# Mutational analysis of a minibinder against a mercuric resistance regulator

The target was the mercuric resistance operon regulatory protein from Alphaproteobacteria.

Target sequence: MIAIGEASRRSGVGIETIRYYEREGVVPRPVRAANNRRLYSEDDVGRLRFLKRCRDLGFPLADAKALLELSHRDDDECQSVKTIAERHTAKVREKIEELQRLEAALAELTRNCSDGNVSCPMLNRLSR

Starting binder sequence: GLSRRERRVARRFGRRLIRRARRLGISDLDAGDRFADAADDPSLPRDIRNVHRAAVDLLAEAAQ

Backbone model:
């Protein structure tokens, strides 16, 4: 069992976010020590780490919560997880395409500046 | 701790954050997640973190 600061460090979830998740029922409220401090188990840290990974993948919190709840079940809910994941994959694919276009634009700008050009064509177009 | 004045100011601006998030169509759950993340962000000024923390607290109060 560990304190909230260590749980935050191990999970990558900020302390205010941990408290928020507890208040909203996204994760269970923690066990309390005799001095009323919050204590977190490995399972608690695992739940927080899972939510952190879902957030990093761009899931809305409601979807991350649904995925967390399904991850504690044996199996019957696999189609529900698949449906949520497929919907989000489509959104992520659209974002990847946008980021690829941004990457290409930045590479063009960087190449022109690296080739010793006195002016950056992208900045000139933006200035117009 | 915040002084009574500081808390009042933070809550005033916290309410504005909540109203803006709702106008943008963001659910209270997702808005609270974003506000809590900002409250934890050490790169933001202390006053800004306090406003976001107040917004989280206001959302929790409204849920009751």
């Amino acid at each position: 069992m560990i304190a909230i600061g260590e749980a935050s460090r191990r999970s990558g979830v900020g302390i205010e976010t941990i408290r928020y998740y507890e208040r909203e029922g996204v994760v269970p409220r923690p066990v309390r020590a005799a001095n009323n401090r919050r204590l977190y188990s490995e399972d608690d840290v695992g739940r927080l780490r899972f939510l952190k990974r879902c957030r990093d993948l761009g899931f809305p919190l409601a979807d991350a919560k649904a995925l967390l709840e399904l991850s504690h079940r044996d199996d019957d809910e696999c189609q529900s997880v698949k449906t949520i994941a497929e919907r989000h994959t489509a959104k992520v694919r659209e974002k990847i395409e946008e980021l690829q276009r941004l990457e290409a634009a930045l590479a063009e700008l960087t190449r022109n500046c690296s080739d010793g050009n006195v002016s950056c064509p992208m900045l000139n177009r933006l200035s117009r | 701790g915040l002084s009574r004045r500081e808390r009042r100011v933070a809550r005033r601006f916290g309410r504005r954050l909540i109203r803006r998030a709702r106008r943008l169509g963001i659910s209270d759950l997702d808005a609270g997640d974003r506000f809590a993340d900002a409250a934890d962000d050490p790169s933001l000024p202390r006053d800004i973190r306090n406003v976001h923390r107040a917004a989280v607290d206001l959302l929790a109060e409204a849920a009751q």

All structures and mutational effects described here came from computational prediction, not from measurement.

## Step 1. Asp37→Gln and Val56→Lys

The starting binder received Asp37→Gln in helix 2 and Val56→Lys in helix 3. Neither original residue had assignable contacts, because the binder could not be placed reliably on the target. Predicted affinity was essentially unchanged. Placement remained uncertain, and the starting sequence stayed as the working design.

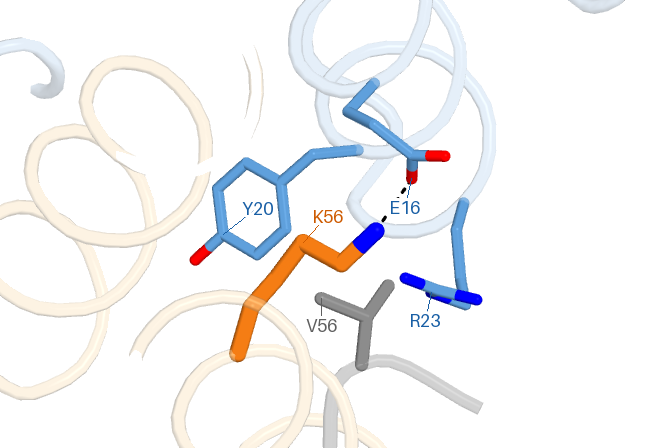
Binder Val56→Lys near target Glu16, Tyr20 and Arg23, with the old side chain gray, the new one orange and target residues blue. In every panel, a dashed line is a polar contact in that particular model; the discussion ignores those that don't recur across predictions.

## Step 2. Ala36→Thr and Asp40→Leu

Ala36→Thr and Asp40→Leu altered binder helix 2, again at positions without established partners. The pair was computed to be unfavorable and was discarded. With neither version convincingly docked, contacts offered no explanation.

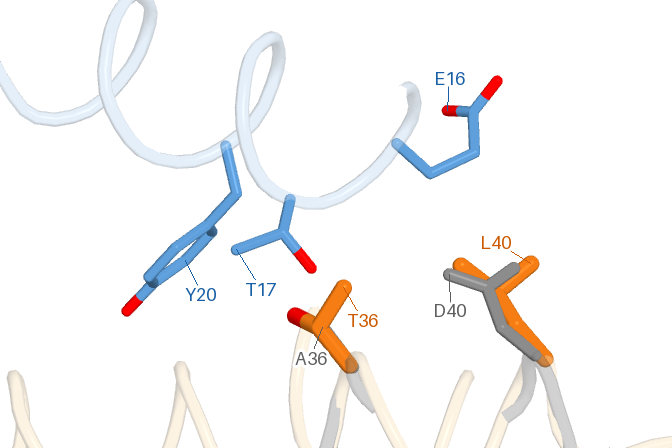
Binder Asp40→Leu and Ala36→Thr near target Glu16, Thr17 and Tyr20, with the old binder superimposed on the new pose.

## Step 3. Asp30→Glu and Ala60→Tyr

Asp30→Glu lengthened an acid in binder helix 2, and Ala60→Tyr added a ring to helix 3; neither old residue had defined contacts. Together they were predicted to strengthen binding greatly, and the variant became the working design.

A well-defined complex emerged. Binder Glu30 lay against target Pro60 and Leu61 and hydrogen-bonded to the backbone of Leu61 and Ala62, while binder Tyr60 rested on target Arg23. The longer acid plausibly reached amides exposed at the start of a target helix, and aromatic rings pair well with arginine, but the two contributions were not separated.

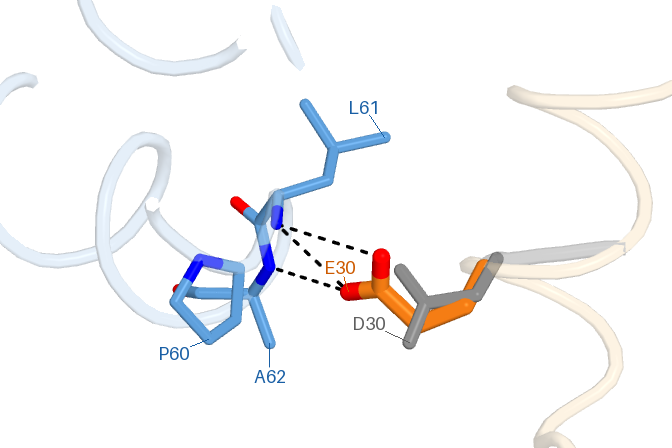
Binder Asp30→Glu beside target Pro60, Leu61 and Ala62.

## Step 4. Glu30→Asp and Asp33→Glu

Glu30→Asp shortened the binder acid at target Pro60, Leu61 and Ala62. Asp33→Glu lengthened one that hydrogen-bonded to target Tyr21, formed a salt bridge with Arg55 and touched Leu61. Predicted affinity was lower, so neither was kept.

Binder Asp30 lost its packing against target Leu61 and its bond to Ala62. Binder Glu33 kept its partners and added packing, notably with target Tyr20, but binder Asp40 lost its hydrogen bonds to target Thr17. Exchanging the acids' lengths apparently disturbed the fit along the helix.

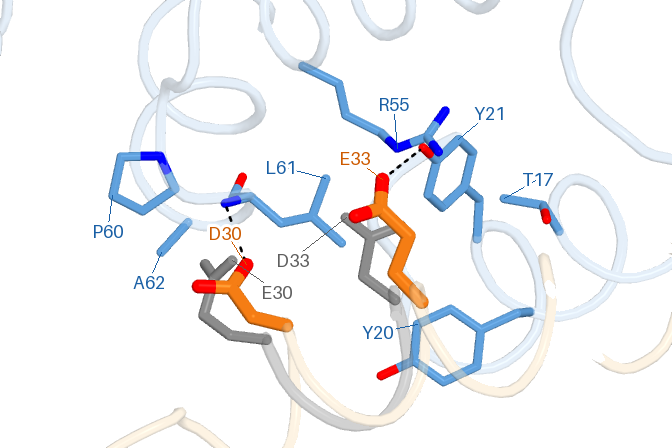
Binder Asp33→Glu and Glu30→Asp among target Thr17, Tyr20, Tyr21, Arg55, Pro60, Leu61 and Ala62.

## Step 5. Arg7→Glu and Glu30→Asp

Glu30→Asp, at the target's Pro60–Ala62 segment, was next combined with Arg7→Glu in binder helix 1, where the arginine had no persistent target contact. This was expected to reduce affinity and was rejected. Binder Glu7 found no partner, and Asp30 again lost its bond to target Ala62 and its packing against Leu61. Shorter reach was a likely cause, although the charge reversal could have contributed.

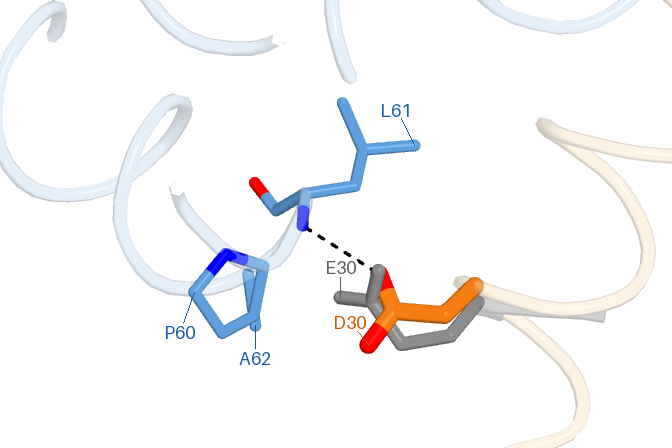
Binder Glu30→Asp beside target Pro60, Leu61 and Ala62.

## Step 6. Leu29→Val and Asp33→Ser

Leu29→Val trimmed a binder side chain nestled against target Glu24, Leu61 and Ala62, while Asp33→Ser removed the acid linking target Tyr21 and Arg55. The mutations were predicted to weaken binding severely and were dropped. The binder no longer docked reliably, perhaps because the smaller residues gave up both nonpolar packing and a salt bridge.

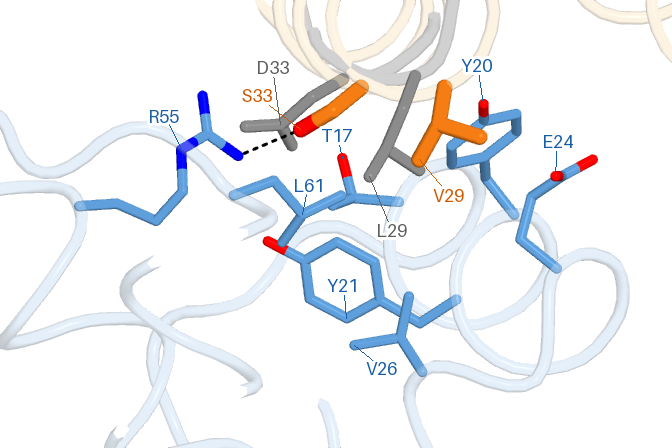
Binder Asp33→Ser and Leu29→Val among target Thr17, Tyr20, Tyr21, Glu24, Val26, Arg55 and Leu61.

## Step 7. Asp33→Asn and Tyr60→Arg

Asp33→Asn neutralized the binder acid bridging to target Arg55, and Tyr60→Arg replaced the ring resting on target Arg23. The result was computed to be unfavorable, and the working design stood.

The binder shifted, with Asn33 hydrogen-bonding to target Tyr21 and Arg55 and binder Glu30 taking up a salt bridge to Arg55. Binder Arg60 placed a positive charge beside target Arg23. Either this repulsion or the loss of charge at position 33 could explain the decline.

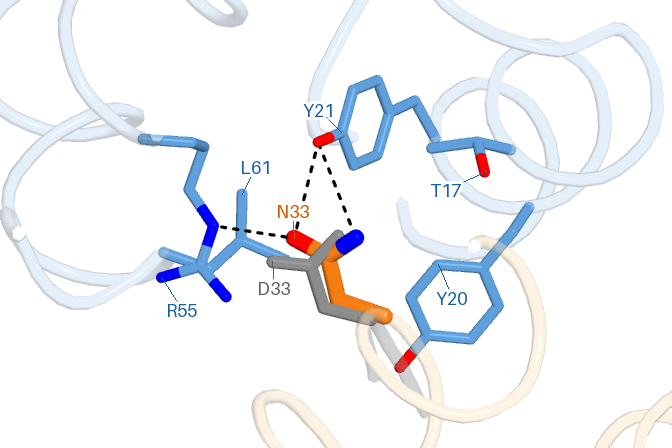
Binder Asp33→Asn among target Thr17, Tyr20, Tyr21, Arg55 and Leu61.

## Step 8. Glu30→Leu and Ala36→Val

Glu30→Leu removed the binder carboxylate bonded to the backbone of target Leu61 and Ala62. Ala36→Val enlarged a residue lying against target Thr17 and Tyr20. Predicted affinity fell sharply, and the variant was abandoned. No dependable binding mode remained: a leucine side chain cannot accept hydrogen bonds, and valine may have crowded a site suited to alanine.

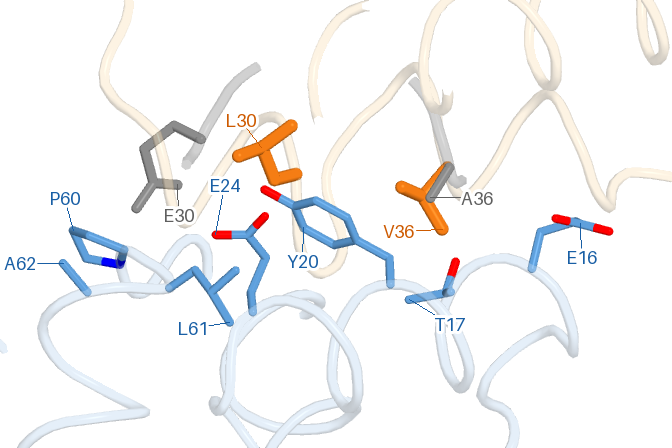
Binder Glu30→Leu and Ala36→Val, superimposed on the earlier pose, near target Glu16, Thr17, Tyr20, Glu24, Pro60, Leu61 and Ala62.

## Step 9. Arg20→Glu

Arg20→Glu reversed a charge in binder helix 1 that made no lasting contact with the target. It was predicted to weaken binding and was not retained. The glutamate also stayed clear of the target, so direct contacts did not account for the loss.

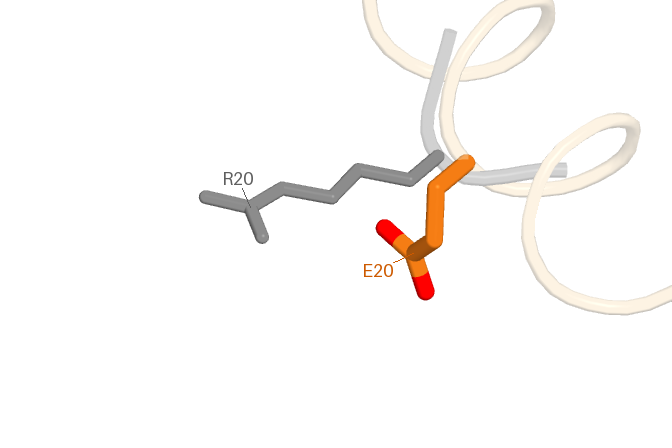
Binder Arg20→Glu, with no target residue close enough to be drawn.

## Step 10. Ala36→Thr and Val56→Tyr

Ala36→Thr and Val56→Tyr enlarged binder residues that both touched target Tyr20, with Ala36 also meeting Thr17. A large reduction in affinity was expected, and both were discarded. The complex became ill-defined, possibly because there was little spare room around target Tyr20.

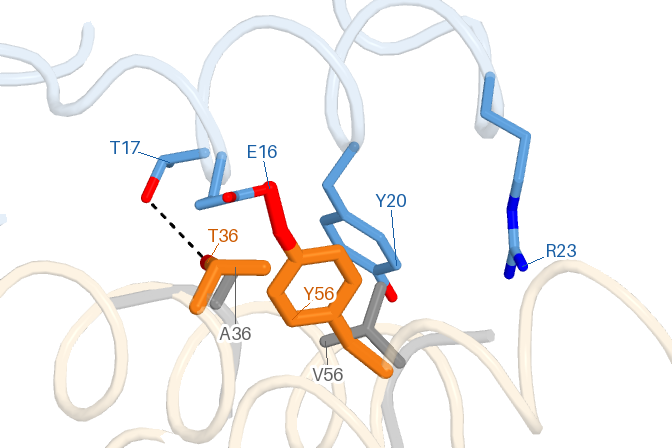
Binder Ala36→Thr and Val56→Tyr near target Glu16, Thr17, Tyr20 and Arg23.

## Step 11. Leu29→Phe and Glu30→Val

Leu29→Phe and Glu30→Val changed neighboring binder residues that both contacted target Leu61 and Ala62, through packing and hydrogen bonds. The combination was computed to be highly unfavorable and was set aside. Docking became unreliable. Valine could not replace the glutamate's hydrogen bonds, and the rigid ring may have fitted the leucine site poorly.

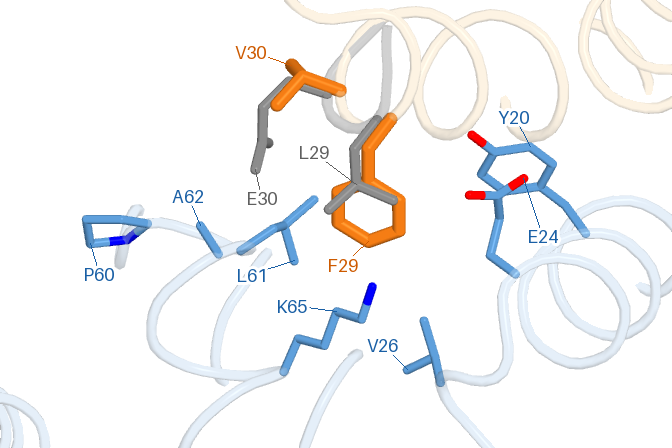
Binder Leu29→Phe and Glu30→Val near target Tyr20, Glu24, Val26, Pro60, Leu61, Ala62 and Lys65.

## Step 12. Leu29→Asn and Asp40→Asn

Leu29→Asn made the binder's contact with target Glu24, Leu61 and Ala62 polar. Asp40→Asn neutralized an acid that hydrogen-bonded to the backbone of target Ile15, Glu16 and Thr17, and to the Thr17 side chain. Predicted affinity was far lower, so the working design was kept.

The variant had no clear position on the target. Binder Asp40 had apparently capped the positive end of a target helix, a role asparagine would fill less well, though losing the leucine might have sufficed.

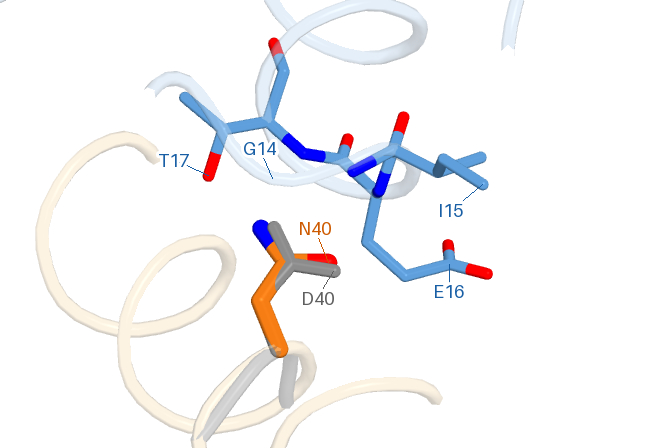
Binder Asp40→Asn, superimposed on the earlier pose, beside target Gly14, Ile15, Glu16 and Thr17.

## Step 13. Asp40→Leu and Val56→Thr

Asp40→Leu replaced the binder acid at target Ile15–Thr17, and Val56→Thr added a hydroxyl where valine touched target Tyr20. These were predicted to weaken binding markedly and were not carried forward. The binder lost its defined placement, consistent with leucine leaving the target's backbone amides unpaired, although the threonine's share was unknown.

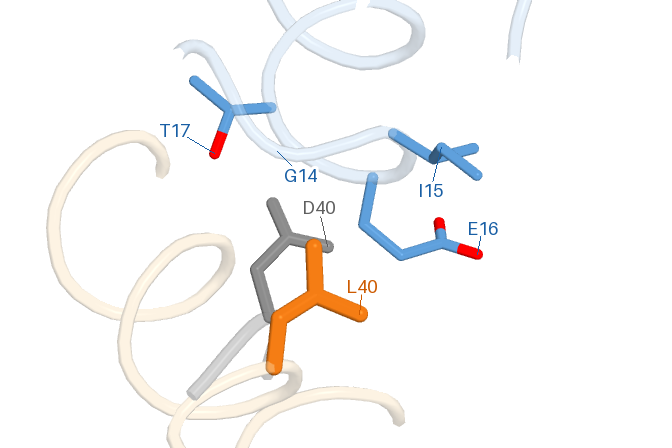
Binder Asp40→Leu beside target Gly14, Ile15, Glu16 and Thr17.

## Step 14. Arg53→His

Arg53 in binder helix 3 lay against target Glu16 and formed a salt bridge with it. Arg53→His alone was expected to reduce affinity greatly and was rejected. No trustworthy complex was obtained. Histidine, being shorter and mostly neutral, probably could not maintain the ion pair.

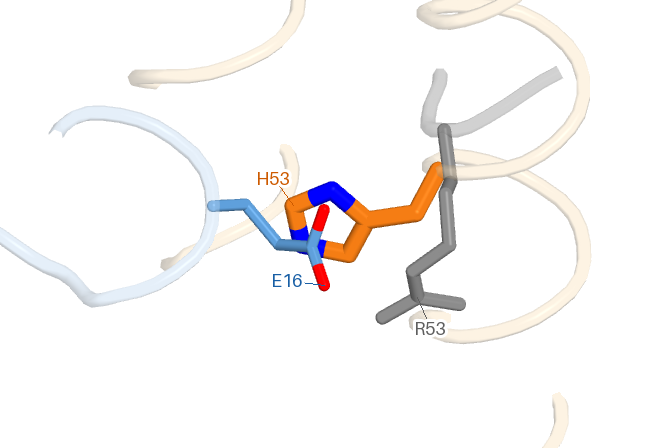
Binder Arg53→His, superimposed on the earlier pose, opposite target Glu16.

## Step 15. Asp57→Glu and Tyr60→Val

Asp57→Glu and Tyr60→Val altered binder residues that engaged target Arg23, by a salt bridge and by packing respectively. Predicted affinity hardly moved, and the working design was unchanged. Binder Glu57 made no steady contact, while Val60 touched target Tyr20 as well as Arg23. The salt bridge and ring thus seemed dispensable, unless the new packing offset their loss.

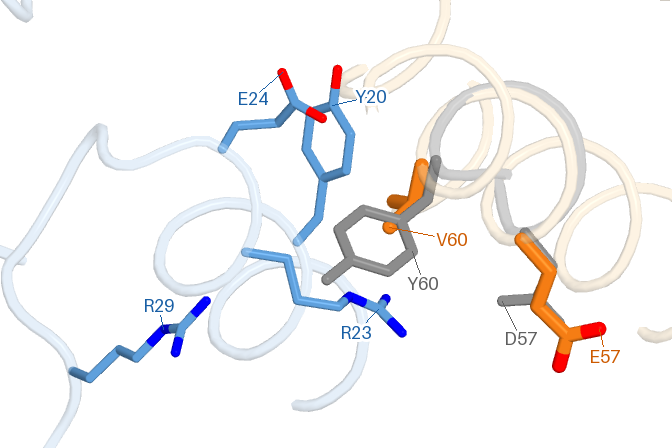
Binder Tyr60→Val and Asp57→Glu near target Tyr20, Arg23, Glu24 and Arg29.

## Step 16. Asp41→Asn and Ala63→Ser

Asp41→Asn, in a binder loop, and Ala63→Ser, near the end of helix 3, replaced residues without stable target contacts. The pair was expected to enhance affinity, and both entered the working design. Neither new residue engaged the target, so contacts left the gain unexplained.

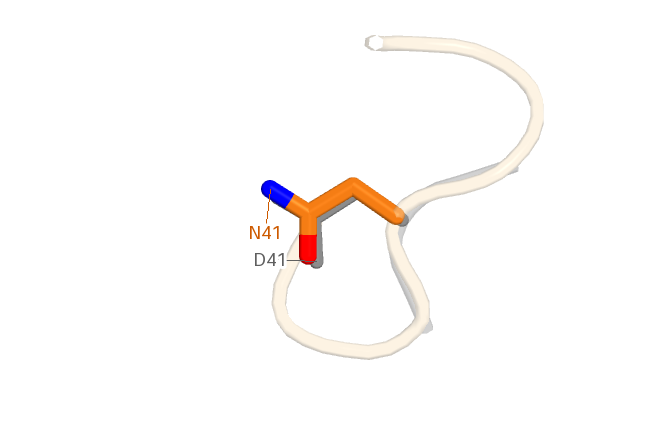
Binder Asp41→Asn, with no target residue close enough to be drawn.

## Step 17. Asp37→Gln

Asp37→Gln removed a binder acid that touched target Arg55 and formed a salt bridge with it. The mutation was computed to be favorable and joined the working design.

The backbone of binder Gln37 hydrogen-bonded to target Thr17, and binder Asp33 gained packing against target Tyr20 and Tyr21. Binder Glu30 now paired with target Arg55, giving up its packing on Pro60 and Leu61 and its bond to Ala62. Removing a competing acid may have let helix 2 settle better. The same mutation had shown no benefit in step 1, alongside Val56→Lys and without a defined interface.

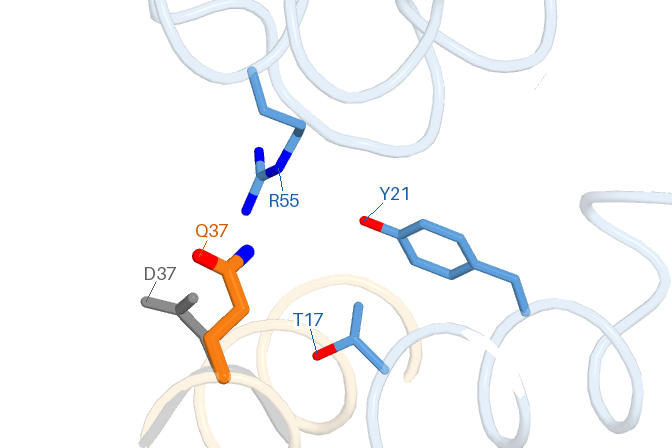
Binder Asp37→Gln near target Thr17, Tyr21 and Arg55.

## Step 18. Asp57→Asn and Tyr60→Trp

Asp57→Asn neutralized the binder's salt-bridge partner for target Arg23, and Tyr60→Trp enlarged the ring against that arginine. The computed effect was neutral, and neither was adopted. Binder Asn57 only grazed target Arg23, while Trp60 preserved the packing, again suggesting a tolerant site.

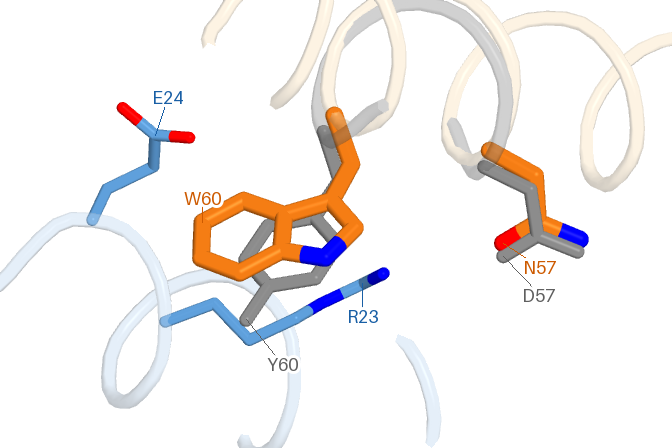
Binder Tyr60→Trp and Asp57→Asn near target Arg23 and Glu24.

## Step 19. Asp28→Ser and Leu29→Gln

Asp28→Ser and Leu29→Gln changed binder residues whose backbones hydrogen-bonded to target Tyr20; the leucine also lay against target Glu24, Leu61 and Ala62. The pair was predicted to weaken binding substantially and was discarded. The docked arrangement became uncertain. Because backbone bonds need no particular side chain, lost leucine packing was the likelier cause, though it was not isolated.

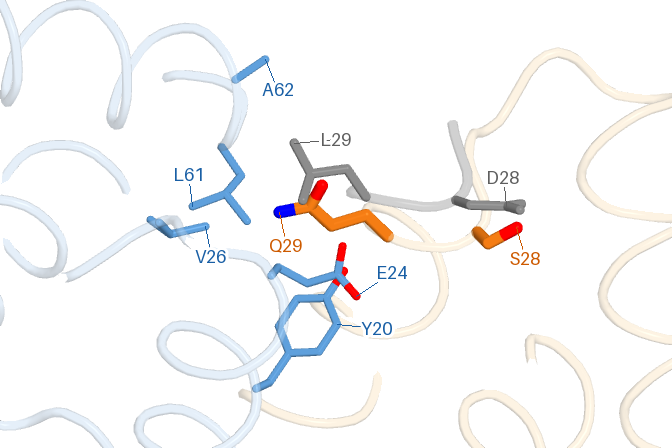
Binder Leu29→Gln and Asp28→Ser, superimposed on the earlier pose, near target Tyr20, Glu24, Val26, Leu61 and Ala62.

## The final design and the target's preferences

The best design was that of step 17, carrying Asp30→Glu, Asp37→Gln, Asp41→Asn, Ala60→Tyr and Ala63→Ser. Its modelled interface was well defined, and its predicted affinity was far higher than at the start.

Final binder sequence: GLSRRERRVARRFGRRLIRRARRLGISDLEAGDRFAQAADNPSLPRDIRNVHRAAVDLLYEASQ

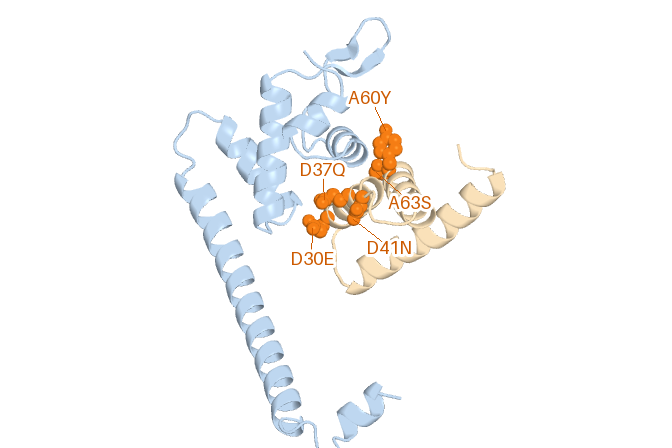
The final complex, with the target pale blue, the binder pale orange and side chains differing from the start shown as orange spheres.

The predictions favored an interface carried mainly by acids on binder helix 2: Glu30 at target Arg55 and the Leu61 backbone, Asp33 at target Tyr21 and Arg55, and Asp40 at the target's Ile15–Thr17 backbone. Between and beside these, they favored binder Leu29 against target Leu61 and Ala62, and a small Ala36 against target Thr17 and Tyr20. Most of these preferences rested on paired mutations. Single mutations supported neutral Gln37 over a further acid near target Arg55, and binder Arg53 opposite target Glu16.

Binder positions 57 and 60, facing target Arg23, were more permissive, with tyrosine, tryptophan or valine accepted at 60. The predictions argued against a positive charge there, against shortening Glu30 or removing the charge at 30, 33, 40 or 53, against replacing Leu29, and against added bulk at 36 or 56. They also disfavored reversing the charge of binder Arg20, although it lay outside the interface.